# A Helical Minibinder on a Bacillales Spore Coat Protein

The surface that the binder covered on its target, a spore coat protein from Bacillales, was mostly helical. Leucines ran along it, interspersed with polar and charged side chains. The binder, 75 residues long, lay against it with its second and third helices.

Target sequence: MYNNQNQGNQTITGKELSYLSDTLKNEELLAKLCVQGAANSQSQSLKQTLSQLSQERLQNVSILMNTLQQQSGITH

Starting binder: EEEELSEEELEEAMEAVEKVDVDDRVIRLIAKAALSMIEMYRIYREYADEIDEEAIEIAEEIAKKGFSLILKLKA

Here is the predicted structure of the unmutated complex.
């Protein structure tokens, strides 16, 4: 059974846009926290863990930014 | 003050994510990111002996924001 809703669920609301923006900011903060932690750590294990976590956060930032651009109608 | 986010709260957050509109890709992305913020805090606590207390506090603050956001998506 397919959804017959025309175009309604594809459009981001102002509320969703706000949540998406907040999420992006928090991911950016975590990425910075992980990078700083990796640089400051004396532990090889912790450095590797935080470096990987920072990469994951930056990937999420990229996904969230692209989604925000698509949903807000902003091109690069 | 050590157990800000319990296993019970994590389970509640995961159930809330599954009940959020599954056809809305934007909401799922937000919920998934919010869950990862909570998981990041759990990892930071795993390494608590090697991480500055201030950094753990920042990770906790972000995790609380993630948890709050999941609850808002449910509502």
């Amino acid at each position: 059974m397919y959804n017959n809703q025309n175009q309604g669920n594809q459009t981001i609301t102002g509320k969703e846009l706000s949540y998406l923006s907040d999420t992006l900011k928090n991911e950016e903060l975590l990425a910075k926290l992980c990078v700083q932690g990796a640089a400051n750590s004396q532990s090889q294990s912790l450095k590797q863990t935080l470096s990987q976590l920072s990469q994951e956060r930056l990937q999420n930032v990229s996904i969230l930014m692209n989604t925000l651009q698509q949903q807000s109608g902003i091109t690069h | 003050e050590e157990e800000e986010l319990s296993e019970e709260e994590l389970e509640e957050a995961m159930e809330a994510v599954e009940k959020v509109d599954v056809d809305d890709r934007v909401i799922r992305l937000i919920a998934k990111a919010a869950l990862s913020m909570i998981e990041m805090y759990r990892i930071y606590r795993e390494y608590a002996d090697e991480i500055d207390e201030e950094a753990i506090e920042i990770a906790e603050e972000i995790a609380k924001k993630g948890f709050s956001l999941i609850l808002k998506l449910k509502a």

All structures and binding outcomes described here were computed, not measured. Each variant was made from and compared with the reference, the best design so far, and its changes were carried forward only where stated.

## The central leucines and their flanks

The variant S36A, M40F, I62A was a poorer predicted binder than the starting design. In helix 2, Ala36 lacked the serine's hydrogen bonds to target Glu27 and Arg57, while Phe40 left Arg57 and reached target Leu33, Cys34 and Leu50. In helix 3, Ala62 gave up the isoleucine's contacts with target Asn26, Leu29 and Leu30. The new aromatic packing apparently did not repay these losses.

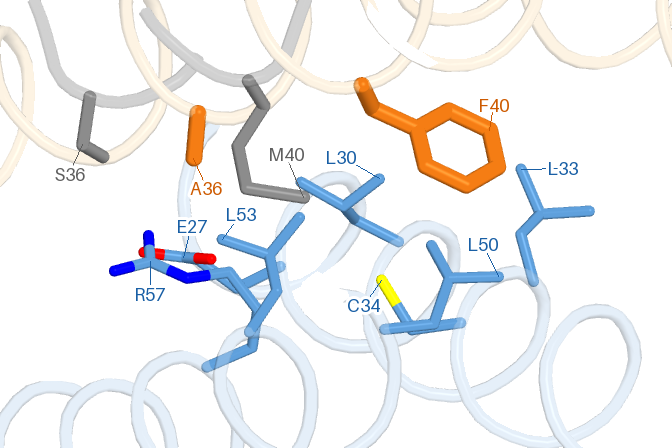
M40F and S36A near target Glu27, Leu30, Leu53 and Arg57, with old side chains gray, new ones orange and target residues blue. Only one of the repeated predictions is pictured each time, with dashes for its possible hydrogen bonds; a bond that most other predictions lack is treated as absent in the text.

Combining Y47I, I62Y and K65V was expected to reduce affinity greatly. Binder Tyr47 had rested on target Leu46, and Lys65 had only grazed target Asn26. The variant could not be placed reliably, so crowding by a tyrosine at position 62 remained just one possible cause.

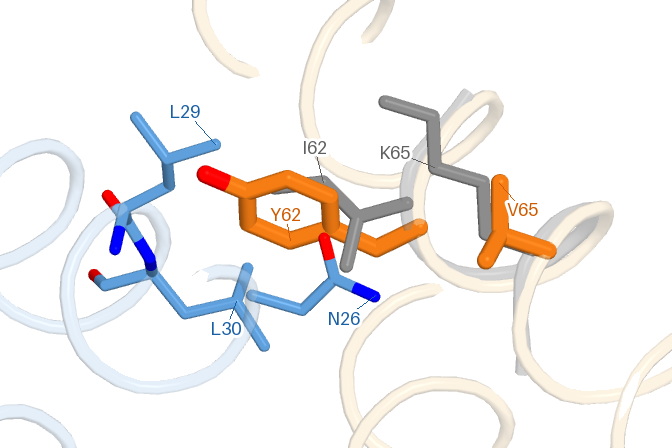
I62Y and K65V, laid onto the reference pose, beside target Asn26, Leu29 and Leu30.

Y47H left predicted binding about the same. The smaller histidine ring still lay against target Leu46, which seemed sufficient here, although binder Glu50 lost its hydrogen bond to target Ser43.

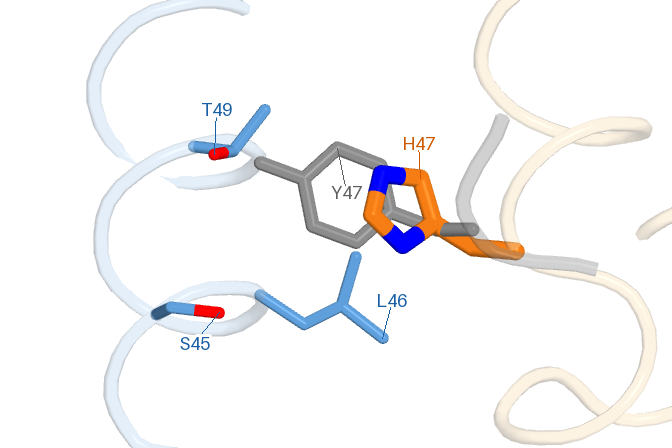
Y47H beside target Ser45, Leu46 and Thr49.

With V26H, M37K and L69K, the binder was predicted to bind far worse. Val26 had contacted target Gln71, Met37 had lain among target Thr23, Asn26, Glu27 and Leu30, and Leu69 had covered target Tyr19. No dependable complex emerged, perhaps because charged lysines were costly to bury where nonpolar side chains had been.

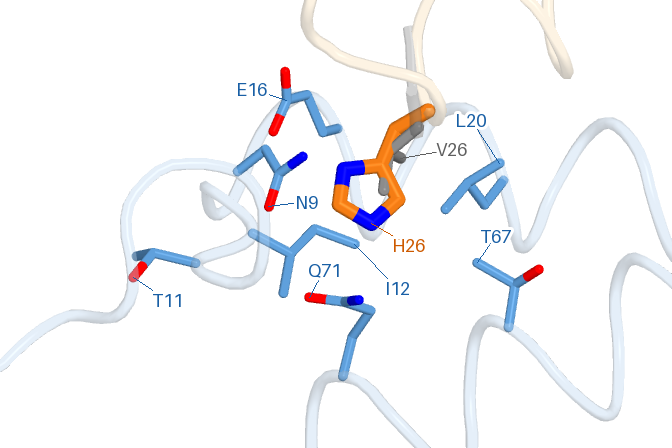
V26H among target Ile12, Glu16, Leu20, Thr67 and Gln71.

D24H, M40T and I62M together made no appreciable difference to predicted affinity. His24 replaced a like-charge approach to target Glu16 with a hydrogen bond. Thr40 kept target Leu30, lost Leu53 and hydrogen-bonded to Arg57, while flexible Met62 retained the isoleucine's partners. Polar gains may have been offset by lost packing.

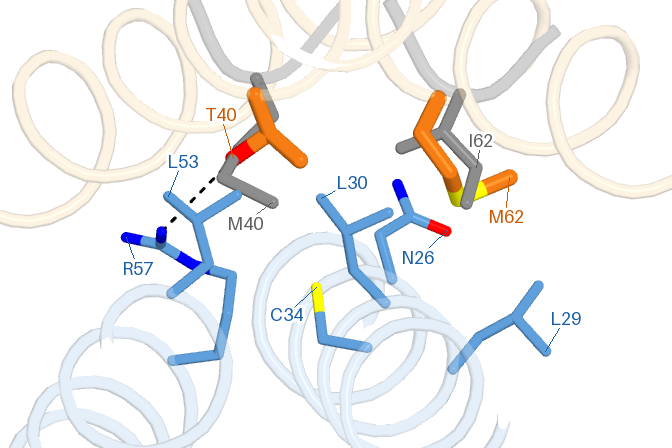
M40T and I62M near target Asn26, Leu29, Leu30, Leu53 and Arg57.

The variant M37A, Y47E, K72A was predicted to bind worse. Glu47 and Ala72 still reached target Leu46 and Tyr19, respectively, but Ala37 kept only a faint contact with target Leu30. Binder Val26 and Ile27 also lost their packing. Removing the long methionine was a plausible cause, though not isolated here.

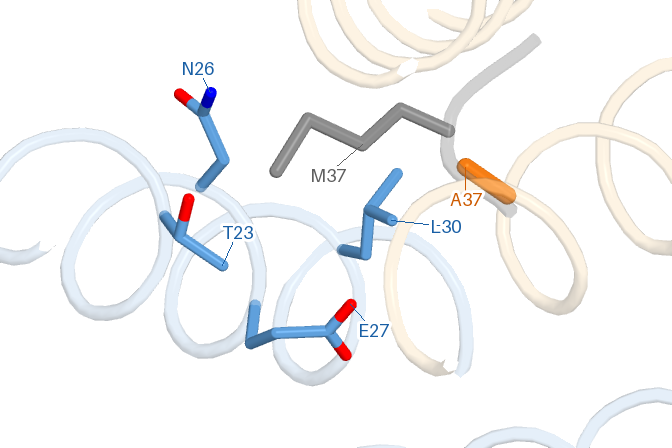
M37A facing target Thr23, Asn26, Glu27 and Leu30.

## Helix 3 and neighboring positions

D24N, E50D and I62W gave a much poorer predicted binder, with no trustworthy placement on the target. The changes removed a charge near target Glu16, shortened the partner of target Ser43 and put a bulky indole where isoleucine had met target Leu29 and Leu30. This variant could not separate their effects.

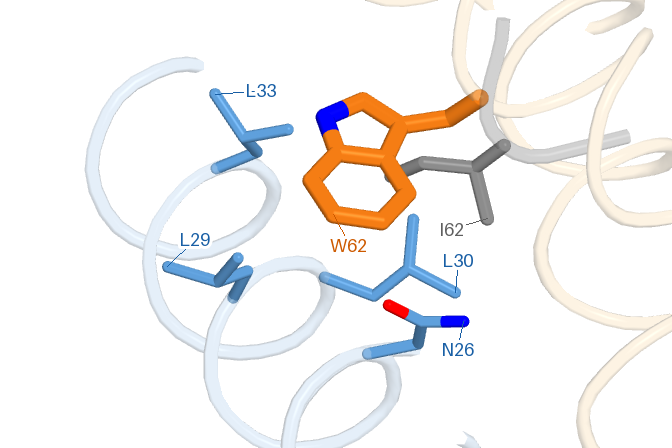
I62W near target Asn26, Leu29, Leu30 and Leu33.

A55E was predicted to bind about as well as the reference. Like the alanine, this helix 3 glutamate touched target Leu33, possibly using its methylene groups while its charge stayed in water.

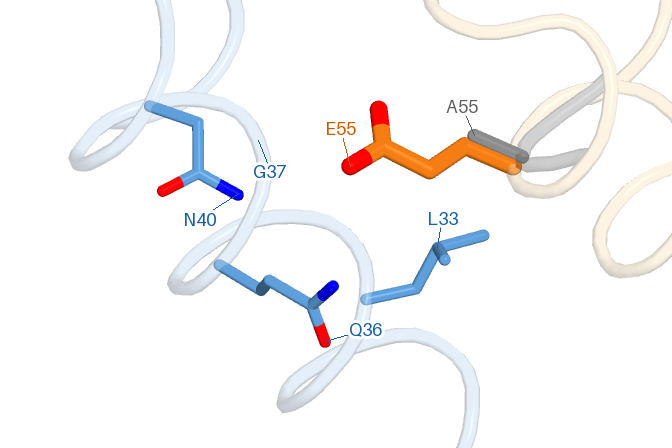
A55E beside target Leu33, Gln36, Gly37 and Asn40.

One turn along the helix, I58E had little effect on expected affinity. Glu58 preserved the contact with target Leu33, and binder Lys65 took over from Ile62 against target Asn26. Binder Ser36 lost its hydrogen bond to target Glu27, suggesting that this bond was dispensable.

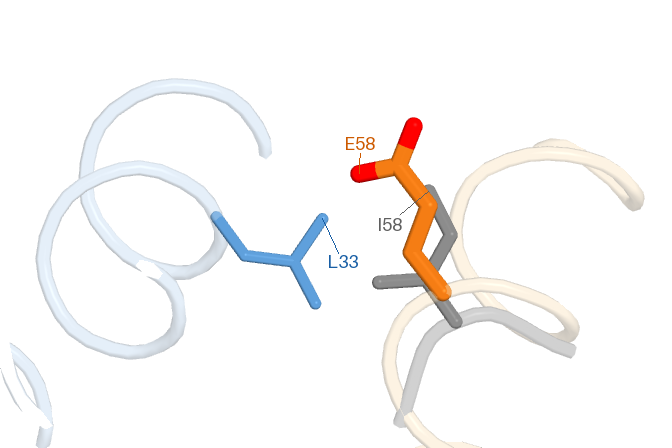
I58E beside target Leu33.

R25K was essentially neutral for predicted binding. Neither arginine nor lysine made lasting contact with the target from this helix 2 position, and the positive charge was conserved.

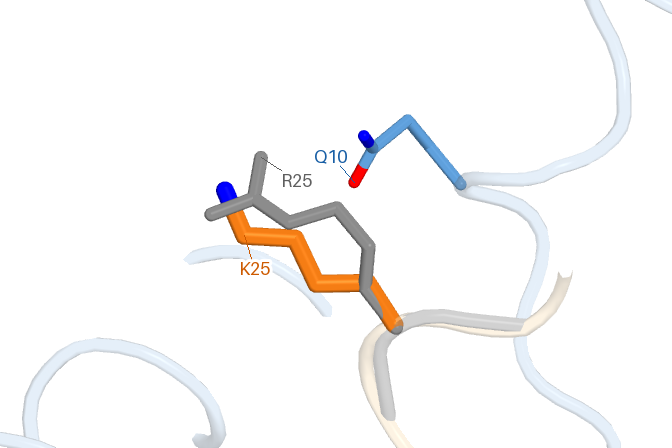
R25K with target Gln10.

A59G was expected to reduce affinity sharply. Ala59 had merely brushed target Leu33, so direct contacts did not explain why the bound arrangement became uncertain. Glycine favors helices much less than alanine does and may have destabilized helix 3.

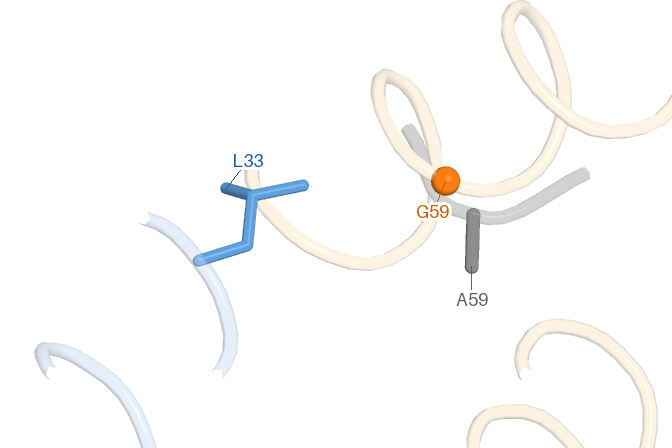
A59G near target Leu33.

## Around target Asn26 and Arg57

The variant A33P, M37E, E50W was predicted to bind far worse, and its position on the target was unresolved. Ala33 and Met37 had both lain against target Glu27. Proline could have distorted helix 2, Glu37 could have repelled Glu27, and Trp50 lacked the carboxylate suited to target Ser43.

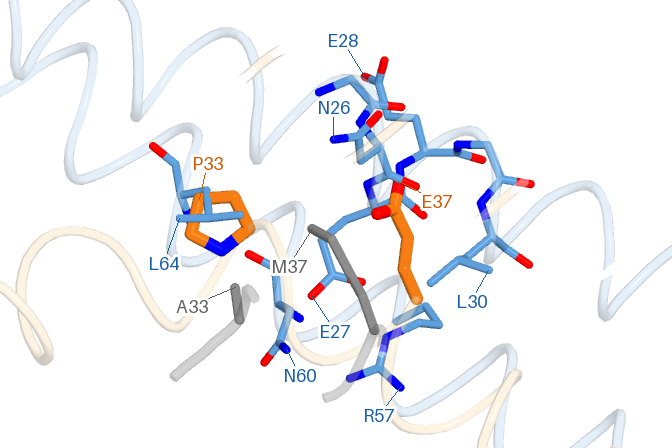
M37E and A33P, laid onto the reference pose, near target Asn26, Glu27, Leu30 and Arg57.

G66M produced a better predicted binder and became the reference. Glycine had made no persistent target contact, whereas methionine reached from helix 3 to target Asn26. Binder Ser36 exchanged its hydrogen bond with target Glu27 for one with Asn60, and binder Met37 lost target Thr23. Added packing, and perhaps a steadier helix, probably accounted for the gain.

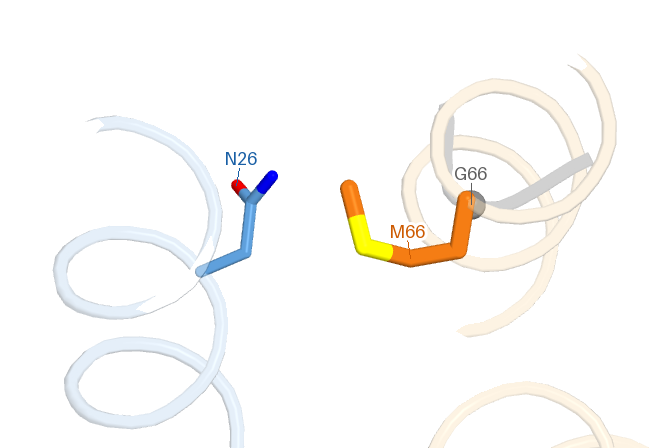
G66M beside target Asn26.

On this background, M37S was predicted to bind worse. Methionine had spanned target Asn26, Glu27, Leu30 and Arg57, but serine scarcely reached Leu30 and Arg57. Together with the alanine, lysine and glutamate variants, this suggested a need for a long, uncharged side chain.

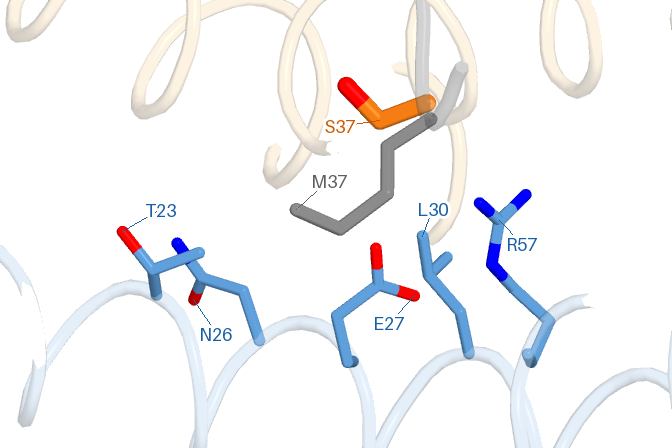
M37S facing target Thr23, Asn26, Glu27, Leu30 and Arg57.

D23S, I30M and M40T were together expected to enhance affinity, and they joined G66M in the new reference. Ser23 hydrogen-bonded to target Glu16, which the aspartate had not engaged, and the unfavorable approach of binder Asp24 to Glu16 disappeared. Met30 covered target Tyr19 and Leu20 as isoleucine had. Thr40 kept target Leu30 and Leu53 and hydrogen-bonded to Arg57, while binder Ser36 lost its bond to target Asn60. Better polar pairing was a likely reason, but no single change could be credited, and M40T had earlier appeared in a neutral combination.

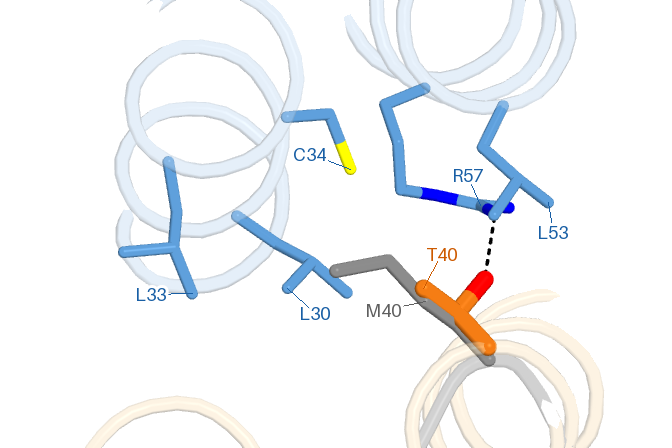
M40T among target Leu30, Leu33, Cys34, Leu53 and Arg57.

## The edge at target Ser43 and Leu46

V22A, S36N and E50K made a far poorer predicted binder, modelled in a different orientation. Ser36 and Glu50 had hydrogen-bonded to target Arg57 and Ser43. Now Asn36 bonded to target Glu28, while Lys50 lay against target Ala39 and made a backbone hydrogen bond with target Lys47. Ala22 lost the valine's marginal contacts with target Thr11 and Gln71. The original polar pairs may have helped to align the helices.

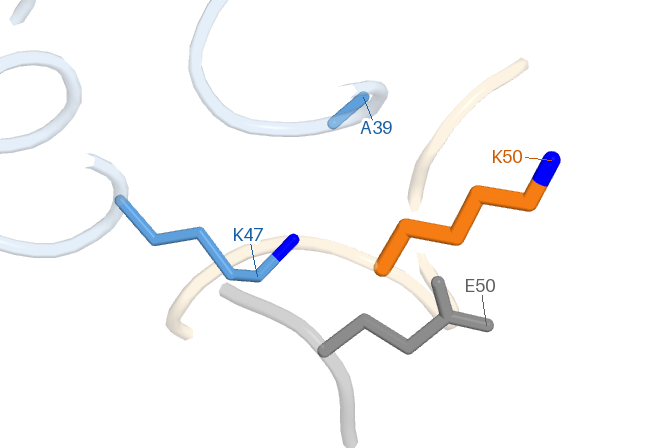
E50K near target Ala39 and Lys47, with the old binder laid onto the new pose.

Y47E alone was predicted to bind much worse. In this reference, Tyr47 both rested on target Leu46 and hydrogen-bonded to target Ser45 and Thr49. Glutamate kept only the Leu46 contact, and binder Ser23 and Glu50 lost their hydrogen bonds too. Since histidine had been tolerated in the starting design, a ring bearing a polar group seemed to suit this site.

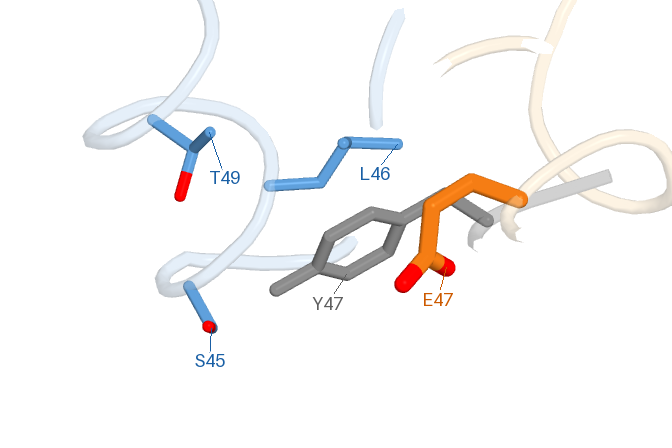
Y47E beside target Ser45, Leu46 and Thr49.

## The patch at target Leu29 and Leu30

L29F, M30G and I62R were expected to reduce affinity severely, and no reliable complex was obtained. Binder Leu29 had contacted target Ile63 and Thr67. A larger ring there, the loss of the side chain covering target Tyr19 and Leu20, and a charge facing target Leu29 and Leu30 could each have contributed.

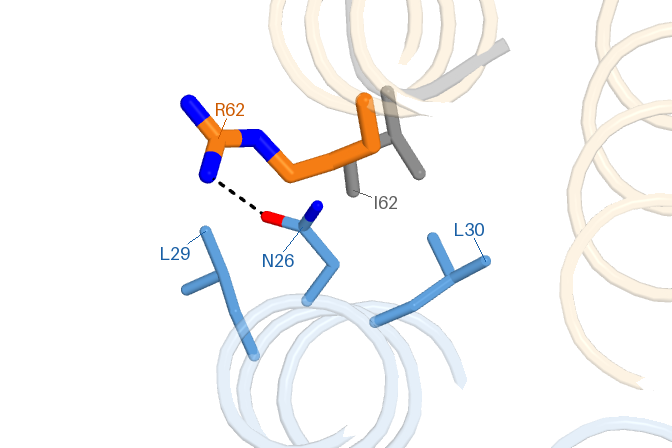
I62R near target Asn26, Leu29 and Leu30.

I62W by itself gave a far poorer predicted binder. Isoleucine had fitted against target Asn26, Leu29 and Leu30, whereas the tryptophan variant had no well-defined placement. Limited room was the likely explanation, consistent with the earlier combinations in which methionine was tolerated and tyrosine or tryptophan accompanied large losses.

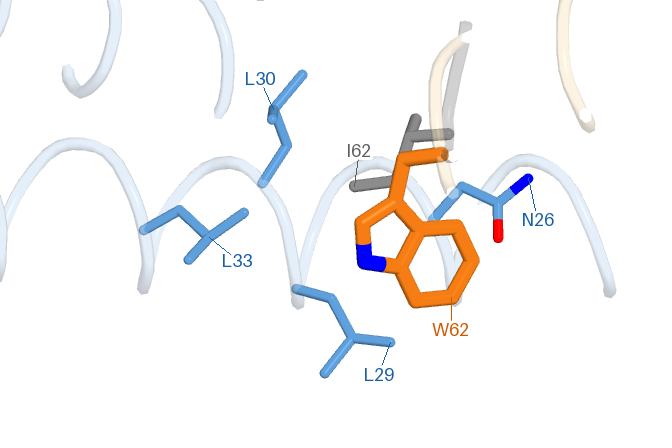
I62W with target Asn26, Leu29, Leu30 and Leu33.

## The whole interface

The best design carried D23S, I30M, M40T and G66M. It was predicted to bind far better than the starting design, and its interface was modelled with confidence.

Final binder: EEEELSEEELEEAMEAVEKVDVSDRVIRLMAKAALSMIETYRIYREYADEIDEEAIEIAEEIAKKMFSLILKLKA

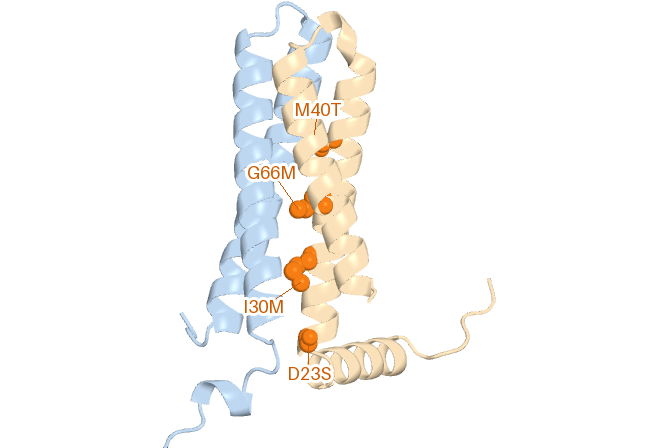
The final complex, with the target pale blue, the binder pale orange and side chains that differ from the start as orange spheres.

The predictions favored a nonpolar center closely fitted around target Asn26 and Leu30: a long, uncharged side chain at binder position 37, a medium-sized, nonaromatic one at 62, and methionine at 66. Binder Tyr44, never varied, covered target Leu33, Cys34 and Leu50, while binder Met30, Leu69 and Leu73 gathered around target Tyr19.

Around that center, the favored design offered neutral hydrogen-bonding groups to charged target residues, with Ser23 facing Glu16, and Ser36 and Thr40 facing Arg57, although none was tested alone. A polar aromatic ring suited binder position 47, and positions 55 and 58 tolerated glutamate. The predictions disfavored shortening Met37, tryptophan at 62, glutamate at 47 and glycine at 59. Less certainly, because the evidence came from combined changes, they also disfavored charges at 37 or 62 and proline or glycine within helix 2.